The target is the CppA protein from Bacillota, and its sequence, which may be one domain of the protein, is MTLFDKVVFKTPVVRVNNRDLNIAFYESTLGFKLISEENAIAIFSSWENPENTFIIEESPEYRTRAVDGTKKLAKIVVKTSKKDIEQLLARDNDFEKIFQGQNGYAFEAVSPEGDHFILHCEDNLNELKEINKPEIKKEEHYKGISHFTFESITLNVLNKEESQSFYQDLFDGQFPIHLDFQEAEGDDLQIEPNETWDIEILENQVPSDFDLLALKKAIESKGYSAYLDAKETVLVLSDLSNIEIWFQK
The binder is a nanobody, numbered sequentially from its first residue, and it starts as QVQLVESGGSLVQPGGSLRLSCAASGRTSSIYNVGWFRQAPGKEREFVAAINWSGRSTNYADSAKGRFTLSRDNTKNTVYLQMNSLKPDDTAVYYCAAVNFRLDPRLSHHYQYWGQGTQVTVSS

The two are predicted to dock like this:
């Protein structure tokens, strides 16, 4: 049993085929700021909030492949400002769908790996109406997204009830990002990391004084395995789909 | 479980070369990174080099850059550390380590599995 009142969701981590192609998408279409590129990993932030983080990892050379059938990652919902959505829409990029909401526009974009992102500025997403691309005046010095928050992640899973119970039982409803589960069929929905171009990690940050050893023992008391490094700075476990859940100081 | 066995350590003259091998067995499909570390008597263990399991991404300590090269033989689950232009300061026990997660490959505390080490001695 765990209590996570000070745990913060940091980022999903997605595996990609072509790092340069994917960097171009995240910088131009989603407006992210590339801040680091080491060891086949690209780390992004926003332009005004350095705590904002998004991470991609390029596939190992020839050992990974596209997902066969349904991907684990169905959708990532990102909230930002009305101005950022307008200025991103003003760019000369392709969007899967564009919407009018109550507070402003929203859009769906699809990465080179087929990962779907919804960007919006609404208090309630259930009032979006699909529209054609609006004409928006570009601001001369707009650099990219000023800030963002990951609101929810939708995951395709073999058994919705079991996945919901896993997260509820281990985290007592306190998992720091809202996860939606969709029941689906697919040969790759439980594939191990480092095999396909899909989501691989849900990364959380914990305070420097957080008791990761106590968390490991709680997880083990529920019958699951968890890795804890020798200095107790990072804990990793796998969910039922073999997505890694990280707790890092 | 992953098991690692180092080999290839020996006595060499300054300027010489050695190739160290790290043979992995067990659940080797789970490995993300393999790293080499070394420890001289009376010194702290230090990072030497690391390679991801695909062999594409490598990291080298400053003391190793330009002299040491990592490679991997996919058919044998083996990582090689080719050490050229060896210096007396390279004398140490060399350890192979592996980790199943994409943690910083330069930090020894991130590694899950360790070999028992192989002695490299560079002596004039």
């Amino acid at each position: 049993m765990t209590l996570f009142d000070k745990v913060v969701f940091k980022t999903p981590v997605v595996r990609v085929n072509n790092r340069d192609l994917n960097i171009a998408f995240y910088e131009s279409t989603l407006g992210f700021k590339l801040i680091s590129e080491e060891n086949a990993i690209a780390i992004f932030s926003s332009w005004e909030n350095p705590e904002n983080t998004f991470i991609i990892e390029e596939s190992p050379e020839y050992r990974t492949r596209a997902v066969d059938g349904t991907k684990k990652l169905a959708k990532i919902v990102v909230k930002t400002s009305k101005k950022d959505i307008e200025q991103l829409l003003a760019r000369d990029n392709d969007f899967e769908k564009i919407f009018q909401g109550q507070n402003g526009y929203a859009f769906e974009a699809v990465s080179p790996e087929g990962d779907h992102f919804i960007l919006h500025c609404e208090d309630n997403l259930n009032e979006l109406k699909e529209i054609n691309k609006p004409e928006i005046k570009k601001e001369e010095h707009y650099k990219g997204i000023s800030h963002f928050t990951f609101e929810s992640i939708t995951l395709n899973v073999l058994n919705k009830e079991e996945s919901q119970s896993f997260y509820q039982d281990l985290f007592d409803g306190q998992f720091p990002i809202h996860l939606d589960f969709q029941e689906a069929e697919g040969d790759d929905l439980q594939i191990e990391p480092n095999e396909t171009w899909d989501i691989e990690i849900l990364e959380n940050q914990v305070p420097s004084d957080f008791d990761l050893l106590a968390l490991k023992k709680a997880i083990e008391s529920k019958g699951y395995s968890a890795y804890l490094d020798a200095k107790e700075t990072v804990l990793v476990l796998s969910d039922l789909s073999n997505i890694e859940i990280w707790f890092q100081k | 479980q992953v098991q690692l066995v180092e080999s290839g350590g020996s006595l060499v003259q300054p300027g010489g070369s050695l190739r160290l091998s790290c043979a992995a067995s067990g659940r080797t499909s789970s490995i993300y990174n393999v790293g080499w570390f070394r420890q001289a008597p009376g010194k702290e263990r230090e990072f030497v080099a690391a390679i991801n399991w695909s062999g594409r991404s490598t990291n080298y300590a400053d003391s190793a850059k330009g002299r040491f090269t990592l490679s991997r033989d996919n058919t044998k689950n083996t990582v090689y550390l080719q050490m050229n232009s060896l210096k007396p300061d390279d004398t140490a026990v060399y350890y192979c380590a592996a980790v199943n997660f994409r943690l910083d490959p330069r930090l020894s505390h991130h590694y899950q599995y360790w070999g028992q080490g192989t002695q490299v001695t560079v002596s004039s």
Both the complexes described here and the verdicts on binding come from computer modelling; none of it has been measured.

The first round tries P105W, in the long third loop, CDR3, and the variant is predicted to bind worse than the starting design, which is the baseline. Pro105 makes no steady contact with the target, so no lost interaction accounts for the drop. The model doesn't settle on a trustworthy placement for Trp105 either. A plausible inference is that a large, flat side chain is hard to accommodate where a compact proline sat. The baseline is unchanged.

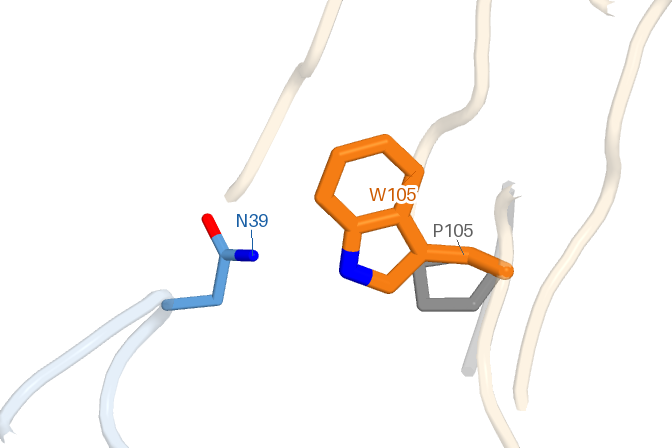
Close-up of P105W with the target's Asn39; the old side chain is gray, the new one orange and the target blue. The close-ups each come from a single predicted structure, whose polar contacts are dashed; the description keeps to bonds found in a majority of the models.

Next comes N59D in CDR2, and it too is predicted to bind worse. In the baseline, Asn59 hydrogen-bonds to the target's Asn39, one neutral amide side chain meeting another. Asp59 is almost the same size but carries a negative charge, and its position against the target is not reliably modelled. The likely cost is that charge, placed where a neutral polar group was already satisfied. Asn59 stays.

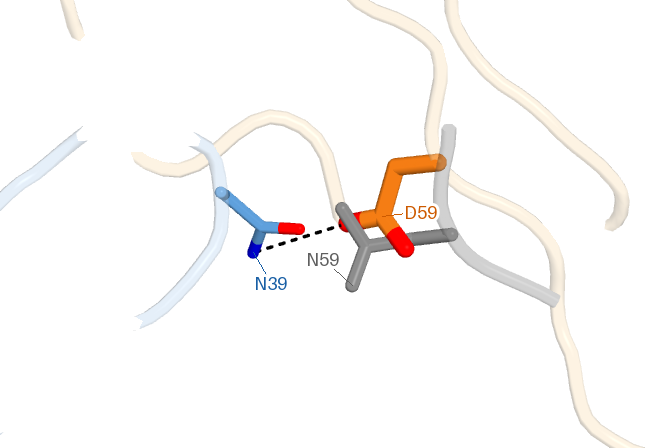
Close-up of N59D, with the target's Asn39 drawn.

The following round joins two replacements, R27G in CDR1 + Y111L in CDR3. The pair is predicted to bind worse. Arg27 forms a salt bridge with the target's Glu192, and glycine, having no side chain, cannot replace it. Tyr111 only grazes the target's Tyr227, so it has less to lose. The missing salt bridge is therefore the likelier cause, but the two changes were never separated, and neither new residue has a dependable modelled position. Both originals are kept.

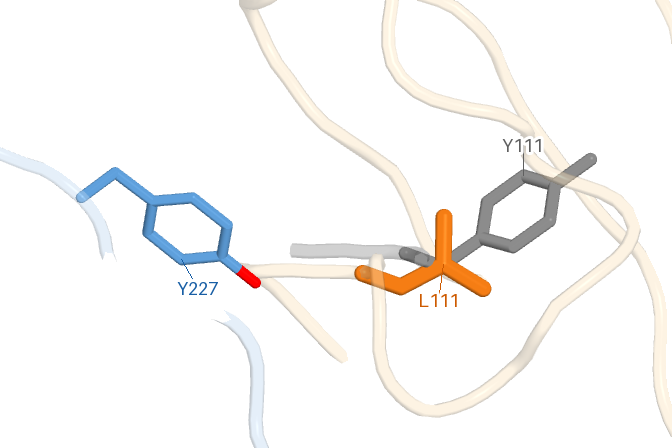
Close-up of Y111L beside the target's Tyr227.

H110L, also in CDR3, is predicted to bind about as well as the baseline. His110 holds the target's Tyr227 through a hydrogen bond from its own backbone, and Leu110 keeps that bond, since it doesn't depend on the side chain. The leucine also rests against the target's Asp229. Elsewhere, Ser57 gains a hydrogen bond to the target's Asn39 and Arg102 gains a salt bridge with Glu203, while Arg102 gives up its packing against Glu57. These shifts look favorable on balance, yet the prediction doesn't improve, and the contacts don't say why. His110 remains in the baseline.

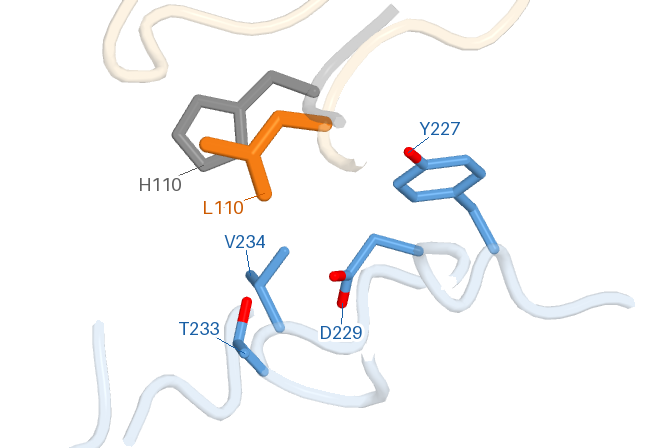
Close-up of H110L, with the target's Tyr227, Asp229, Thr233 and Val234.

The same position is tested again with H110Y, and this variant is predicted to bind better. The backbone hydrogen bond to the target's Tyr227 is again preserved. The new side chain lies against both Asp229 and Val234 of the target, whereas the leucine reached only the first of these. Arg102 loses its packing on the target's Trp246 in exchange. A reasonable inference is that the larger aromatic ring covers more of the surface here. H110Y is carried forward into the new baseline.

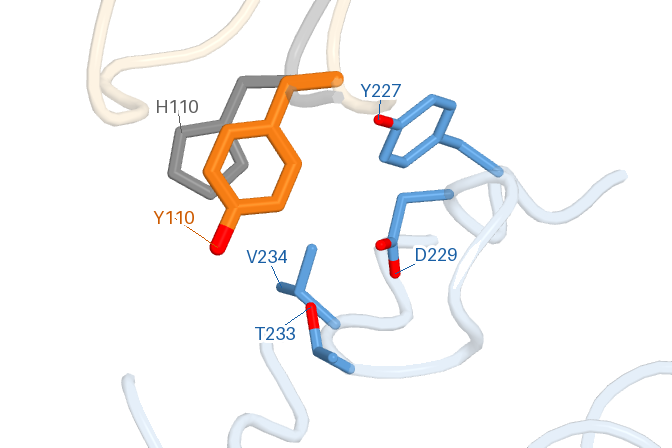
Close-up of H110Y, with the target's Tyr227, Asp229, Thr233 and Val234.

R27K + F101T, one replacement in CDR1 and one in CDR3, is predicted to bind far worse. Arg27 pairs with the target's Glu192, and lysine would at least keep the positive charge. Phe101 is buried more deeply in the interface, lying against the target's Tyr227, Val236, Glu244 and Trp246. Threonine is much smaller and has no ring, so it probably leaves much of that surface uncovered. That makes F101T the natural suspect, though the pair doesn't prove it, and neither new side chain is confidently placed. The baseline keeps Arg27 and Phe101.

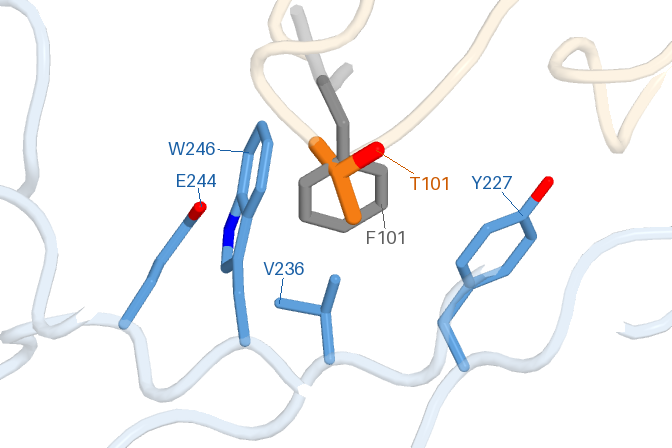
Close-up of F101T, with the target's Tyr227, Val236, Glu244 and Trp246.

The next pair is S30K in CDR1 + L103W in CDR3, and it is predicted to bind far worse. Ser30 has no steady partner on the target. Leu103 does: it sits against the target's Tyr227, Val234 and Trp246, a largely hydrophobic patch. Tryptophan is hydrophobic as well, so a loss of greasy character doesn't explain the result; its extra bulk may be the difficulty. The added lysine could also contribute, and the model gives no firm position for either residue. Neither replacement is kept.

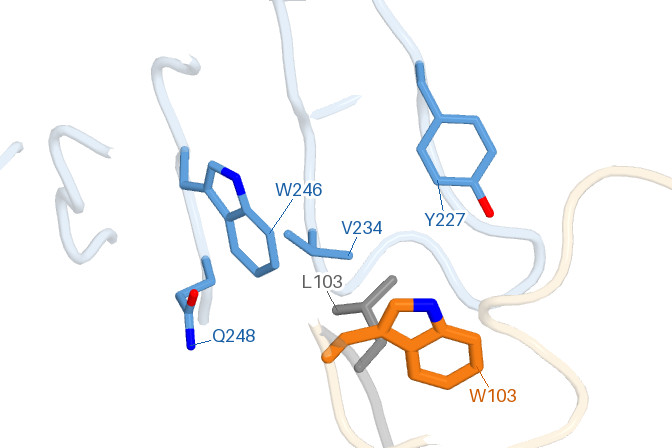
Close-up of L103W, with the target's Tyr227, Val234, Trp246 and Gln248.

H109V stands alone in its round and is predicted to bind far worse. His109, in CDR3, rests against the target's Asp229 and Lys231, and its backbone is hydrogen-bonded to the backbone of Ala230. Valine is smaller and purely hydrophobic, so it probably makes a poor neighbor for two charged side chains. Whether the backbone bond survives can't be told, because the variant's placement is uncertain. His109 is retained.

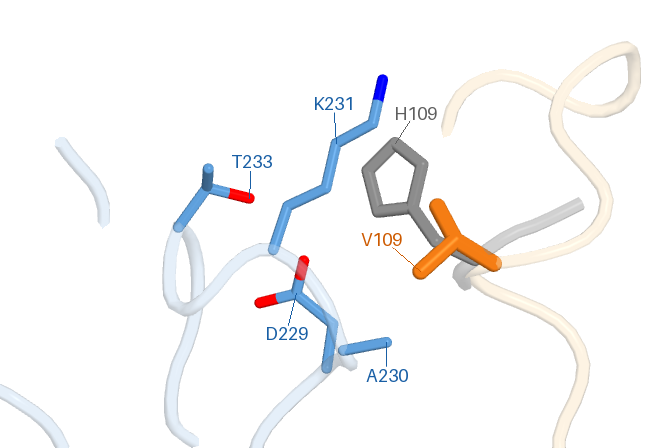
Close-up of H109V, with the target's Asp229, Ala230, Lys231 and Thr233.

F101A + L103F changes two neighbors in the middle of the CDR3 contact, and the result is predicted to bind far worse. In the baseline, Phe101 covers the target's Tyr227, Val236, Glu244 and Trp246, while Leu103 covers Tyr227, Val234 and Trp246. The double variant moves the aromatic ring from one position to the other and leaves only a methyl group at 101. The likely problem is that the ring is not interchangeable between the two sites, though the shares of the two changes can't be divided. The baseline stands.

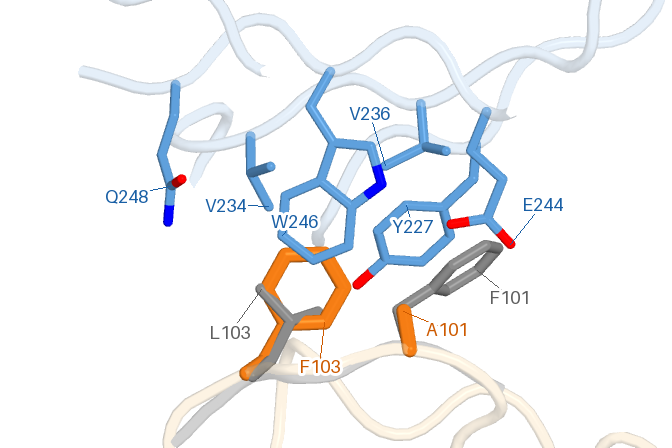
Close-up of F101A + L103F, the variant laid onto the earlier design's pose, with the target's Tyr227, Val234, Val236, Glu244, Trp246 and Gln248.

L103P tests position 103 by itself and is predicted to bind far worse. The leucine's contacts with the target's Tyr227, Val234 and Trp246 are the ones at stake. Proline is still nonpolar, but it is shorter and makes the backbone rigid, which probably disturbs the loop as well as the packing. No reliable position emerges for it. Because nothing else changes, this large loss belongs to position 103, and Leu103 stays.

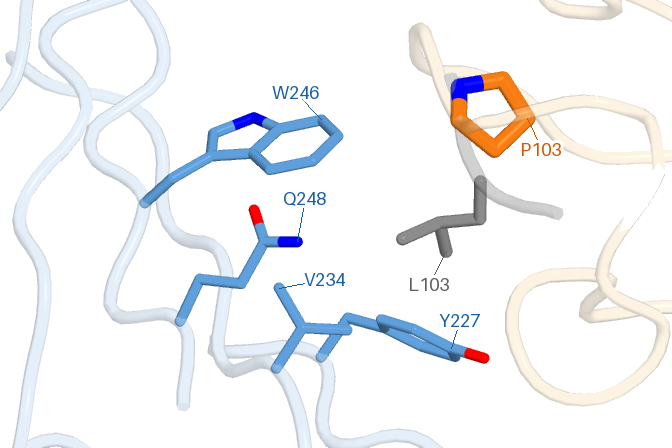
Close-up of L103P, with the target's Tyr227, Val234, Trp246 and Gln248.

F101W likewise isolates its position, and it is predicted to bind far worse. Phe101 lies against the target's Tyr227, Val236, Glu244 and Trp246. Tryptophan keeps the aromatic character and adds a second ring, so aromaticity alone is evidently not enough for the model. The simplest inference is that the space is too tight for the larger side chain, although its placement is too uncertain to show a clash. Phe101 remains.

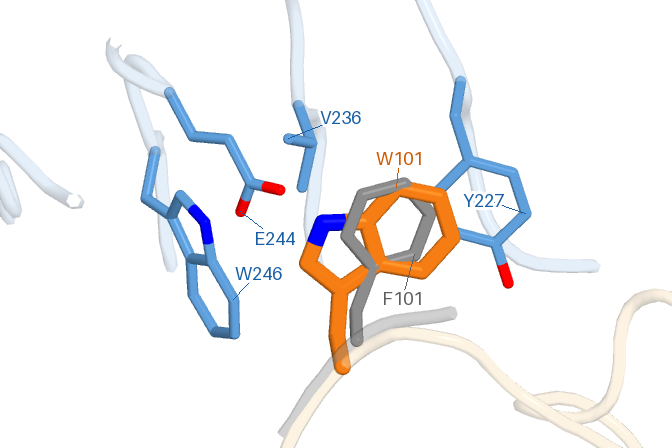
Close-up of F101W, with the target's Tyr227, Val236, Glu244 and Trp246.

S57N in CDR2 + F101M in CDR3 is predicted to bind far worse. Ser57 makes a small contact with the target's Asn39, and asparagine is a somewhat larger polar group. Methionine at 101 is hydrophobic and long but flexible, and it lacks the flat ring that Phe101 lays against the target's Tyr227 and Trp246. Losing that ring may be what hurts, but S57N changes at the same time and neither residue is placed with confidence. Both originals stay.

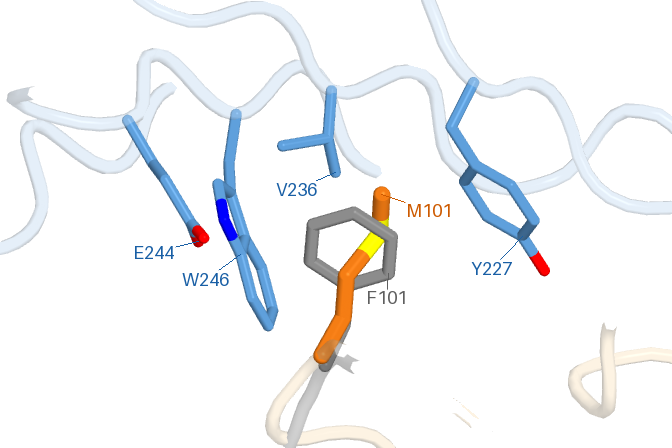
Close-up of F101M, with the target's Tyr227, Val236, Glu244 and Trp246.

S29R in CDR1 + F101Y in CDR3 is predicted to bind better. Ser29 has no steady contact with the target, while Arg29 forms a salt bridge with the target's Glu195. At 101, tyrosine keeps all the packing of phenylalanine, against Tyr227, Val236, Glu244 and Trp246, and adds a hydroxyl group. The new salt bridge is the clearest gain and probably helps, but the round doesn't reveal how much each replacement contributes. Both are carried forward, joining H110Y in the baseline.

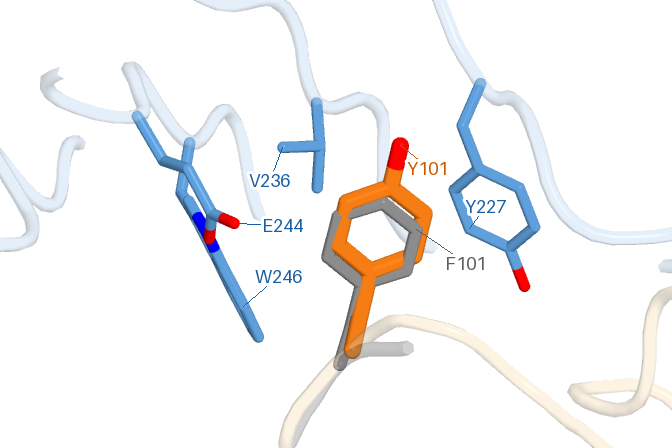
Close-up of F101Y, with the target's Tyr227, Val236, Glu244 and Trp246.

Y32T in CDR1 + L103W in CDR3 is predicted to bind far worse. Tyr32 both hydrogen-bonds to the target's Glu57 and packs against it; threonine keeps a hydroxyl but is far shorter and has no ring. Leu103 again gives way to tryptophan, which also appeared in the earlier failed pair with S30K. Too much bulk at 103 fits both results, yet each time another residue changed too. The modelled placement is unreliable, and the baseline is kept.

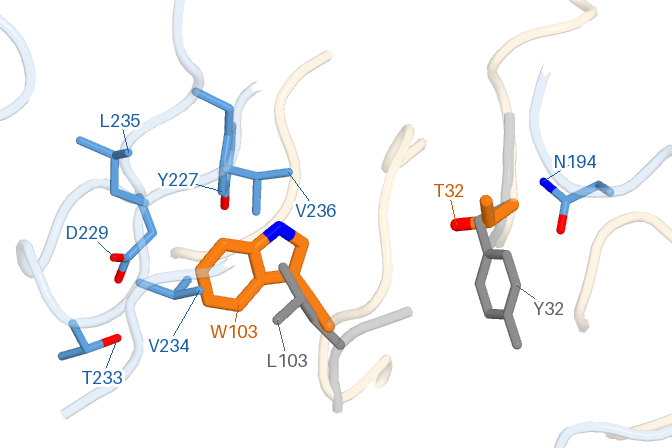
Close-up of Y32T + L103W, the variant laid onto the earlier design's pose, with the target's Asn194, Tyr227, Asp229, Thr233, Val234, Leu235 and Val236.

R29W in CDR1 + S57A in CDR2 is predicted to bind far worse. Arg29 is the residue that bridges to the target's Glu195, and tryptophan has no charge with which to do so. Ser57 touches the target's Asn39, and alanine removes its hydroxyl. The lost salt bridge is a likely contributor, but the two effects can't be separated, and neither new side chain has a dependable position. Arg29 and Ser57 stay.

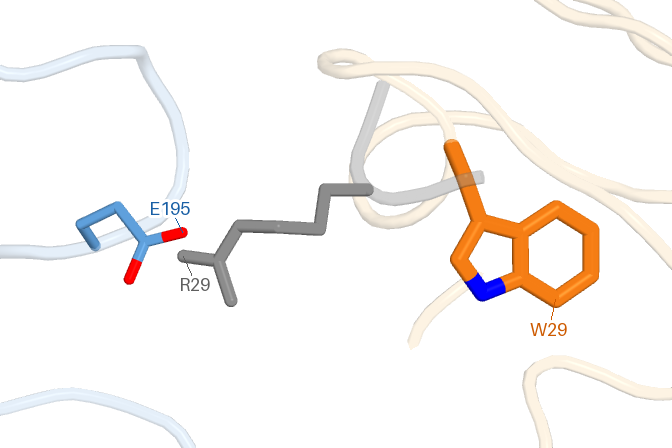
Close-up of R29W, with the target's Glu195.

Y32K in CDR1 + Y101N in CDR3 is predicted to bind far worse. Tyr32 bonds to and packs against the target's Glu57, and Tyr101 lies across Tyr227, Val236, Glu244 and Trp246. Lysine could in principle attract Glu57, but the pair removes two aromatic rings at once, and asparagine is a small polar stand-in for a broad side chain. That loss of ring packing probably matters, though the blame can't be divided. The baseline keeps both tyrosines.

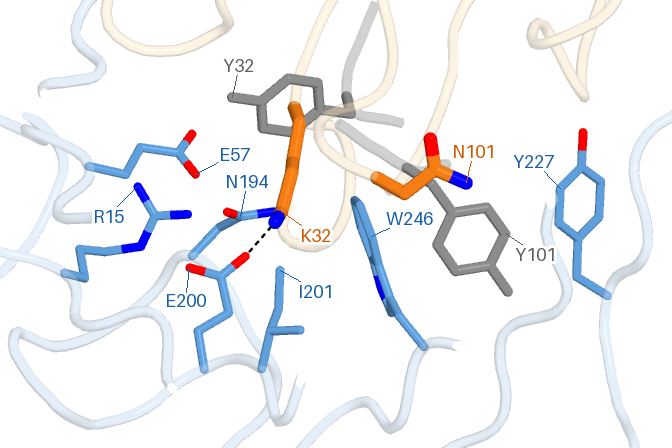
Close-up of Y32K + Y101N, with the target's Arg15, Glu57, Asn194, Glu200, Ile201, Tyr227 and Trp246.

S54V + G55N alters two adjacent residues in CDR2, and the variant is predicted to bind better. Ser54 and Gly55 touch the target only lightly, around Pro60, Glu61 and Tyr62. Val54 now packs against Asn194, and Asn55 brushes Asn39, Ala40, Glu57, Glu58 and Pro60. In CDR3, Arg102 gains packing on the target's Trp246 but loses its salt bridge with Glu57, and Tyr101 gives up its contact with Trp246. The inference is that filling a thinly occupied edge outweighs those losses; which replacement matters more is unknown. Both are carried forward.

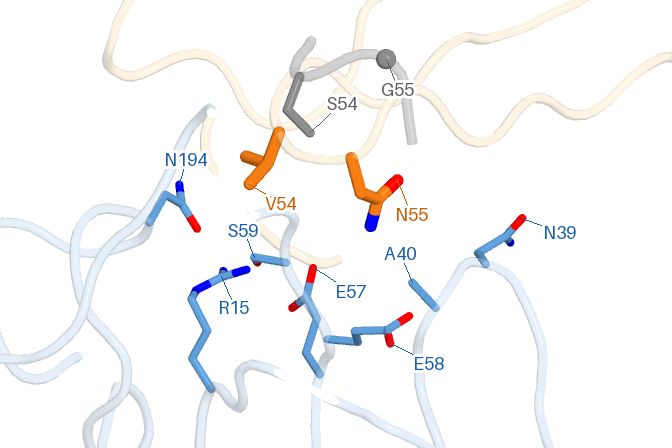
Close-up of S54V + G55N, with the target's Arg15, Asn39, Ala40, Glu57, Glu58, Ser59 and Asn194.

That variant is the best design of the run, carrying S29R, S54V, G55N, F101Y and H110Y. It is predicted to bind far better than the starting nanobody, and its modelled interface is confident. Its sequence is QVQLVESGGSLVQPGGSLRLSCAASGRTRSIYNVGWFRQAPGKEREFVAAINWVNRSTNYADSAKGRFTLSRDNTKNTVYLQMNSLKPDDTAVYYCAAVNYRLDPRLSHYYQYWGQGTQVTVSS

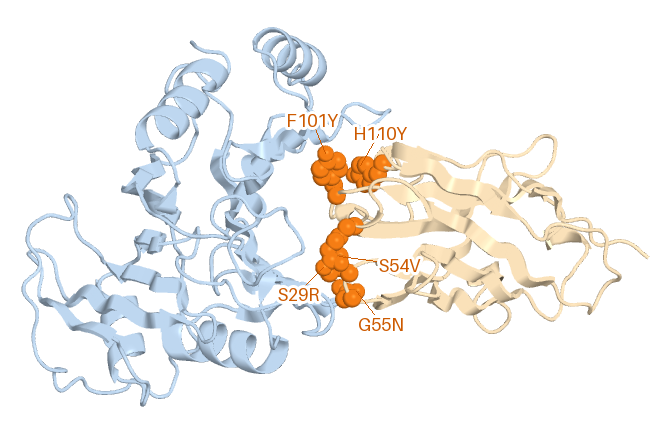
The whole final complex, with the target pale blue, the binder pale orange and the side chains that differ from the start shown as orange spheres.

For this target, the predictions favor a binder built around CDR3. Position 101 wants a single aromatic ring, Phe or Tyr, against the target's Tyr227, Val236 and Glu244; Trp fails there by itself, and Ala, Thr, Met and Asn all fail in company with other changes. Position 103 wants Leu against Tyr227, Val234 and Trp246. Pro is clearly disfavored, and Trp and Phe appear only in losing pairs. His109 is best left alone beside Asp229 and Lys231, at least rather than made Val. At 110, where the backbone supplies the bond to Tyr227, Tyr is favored over His or Leu.

Around that core, the predictions favor polar and charged partners. Arg at 27 and 29 can pair with the target's Glu192 and Glu195, Tyr32 engages Glu57, and a neutral Asn59 meets Asn39, where Asp does worse. The evidence for 27, 29 and 32 comes only from paired changes, so it is suggestive. The same doubt covers Val54 and Asn55, which extend the CDR2 contact together, and Ser57, whose replacements were never tested alone. What to avoid is extra bulk at 101 and probably at 103, small side chains at 101, a negative charge at 59, and Trp at 105, even though Pro105 itself makes no steady contact.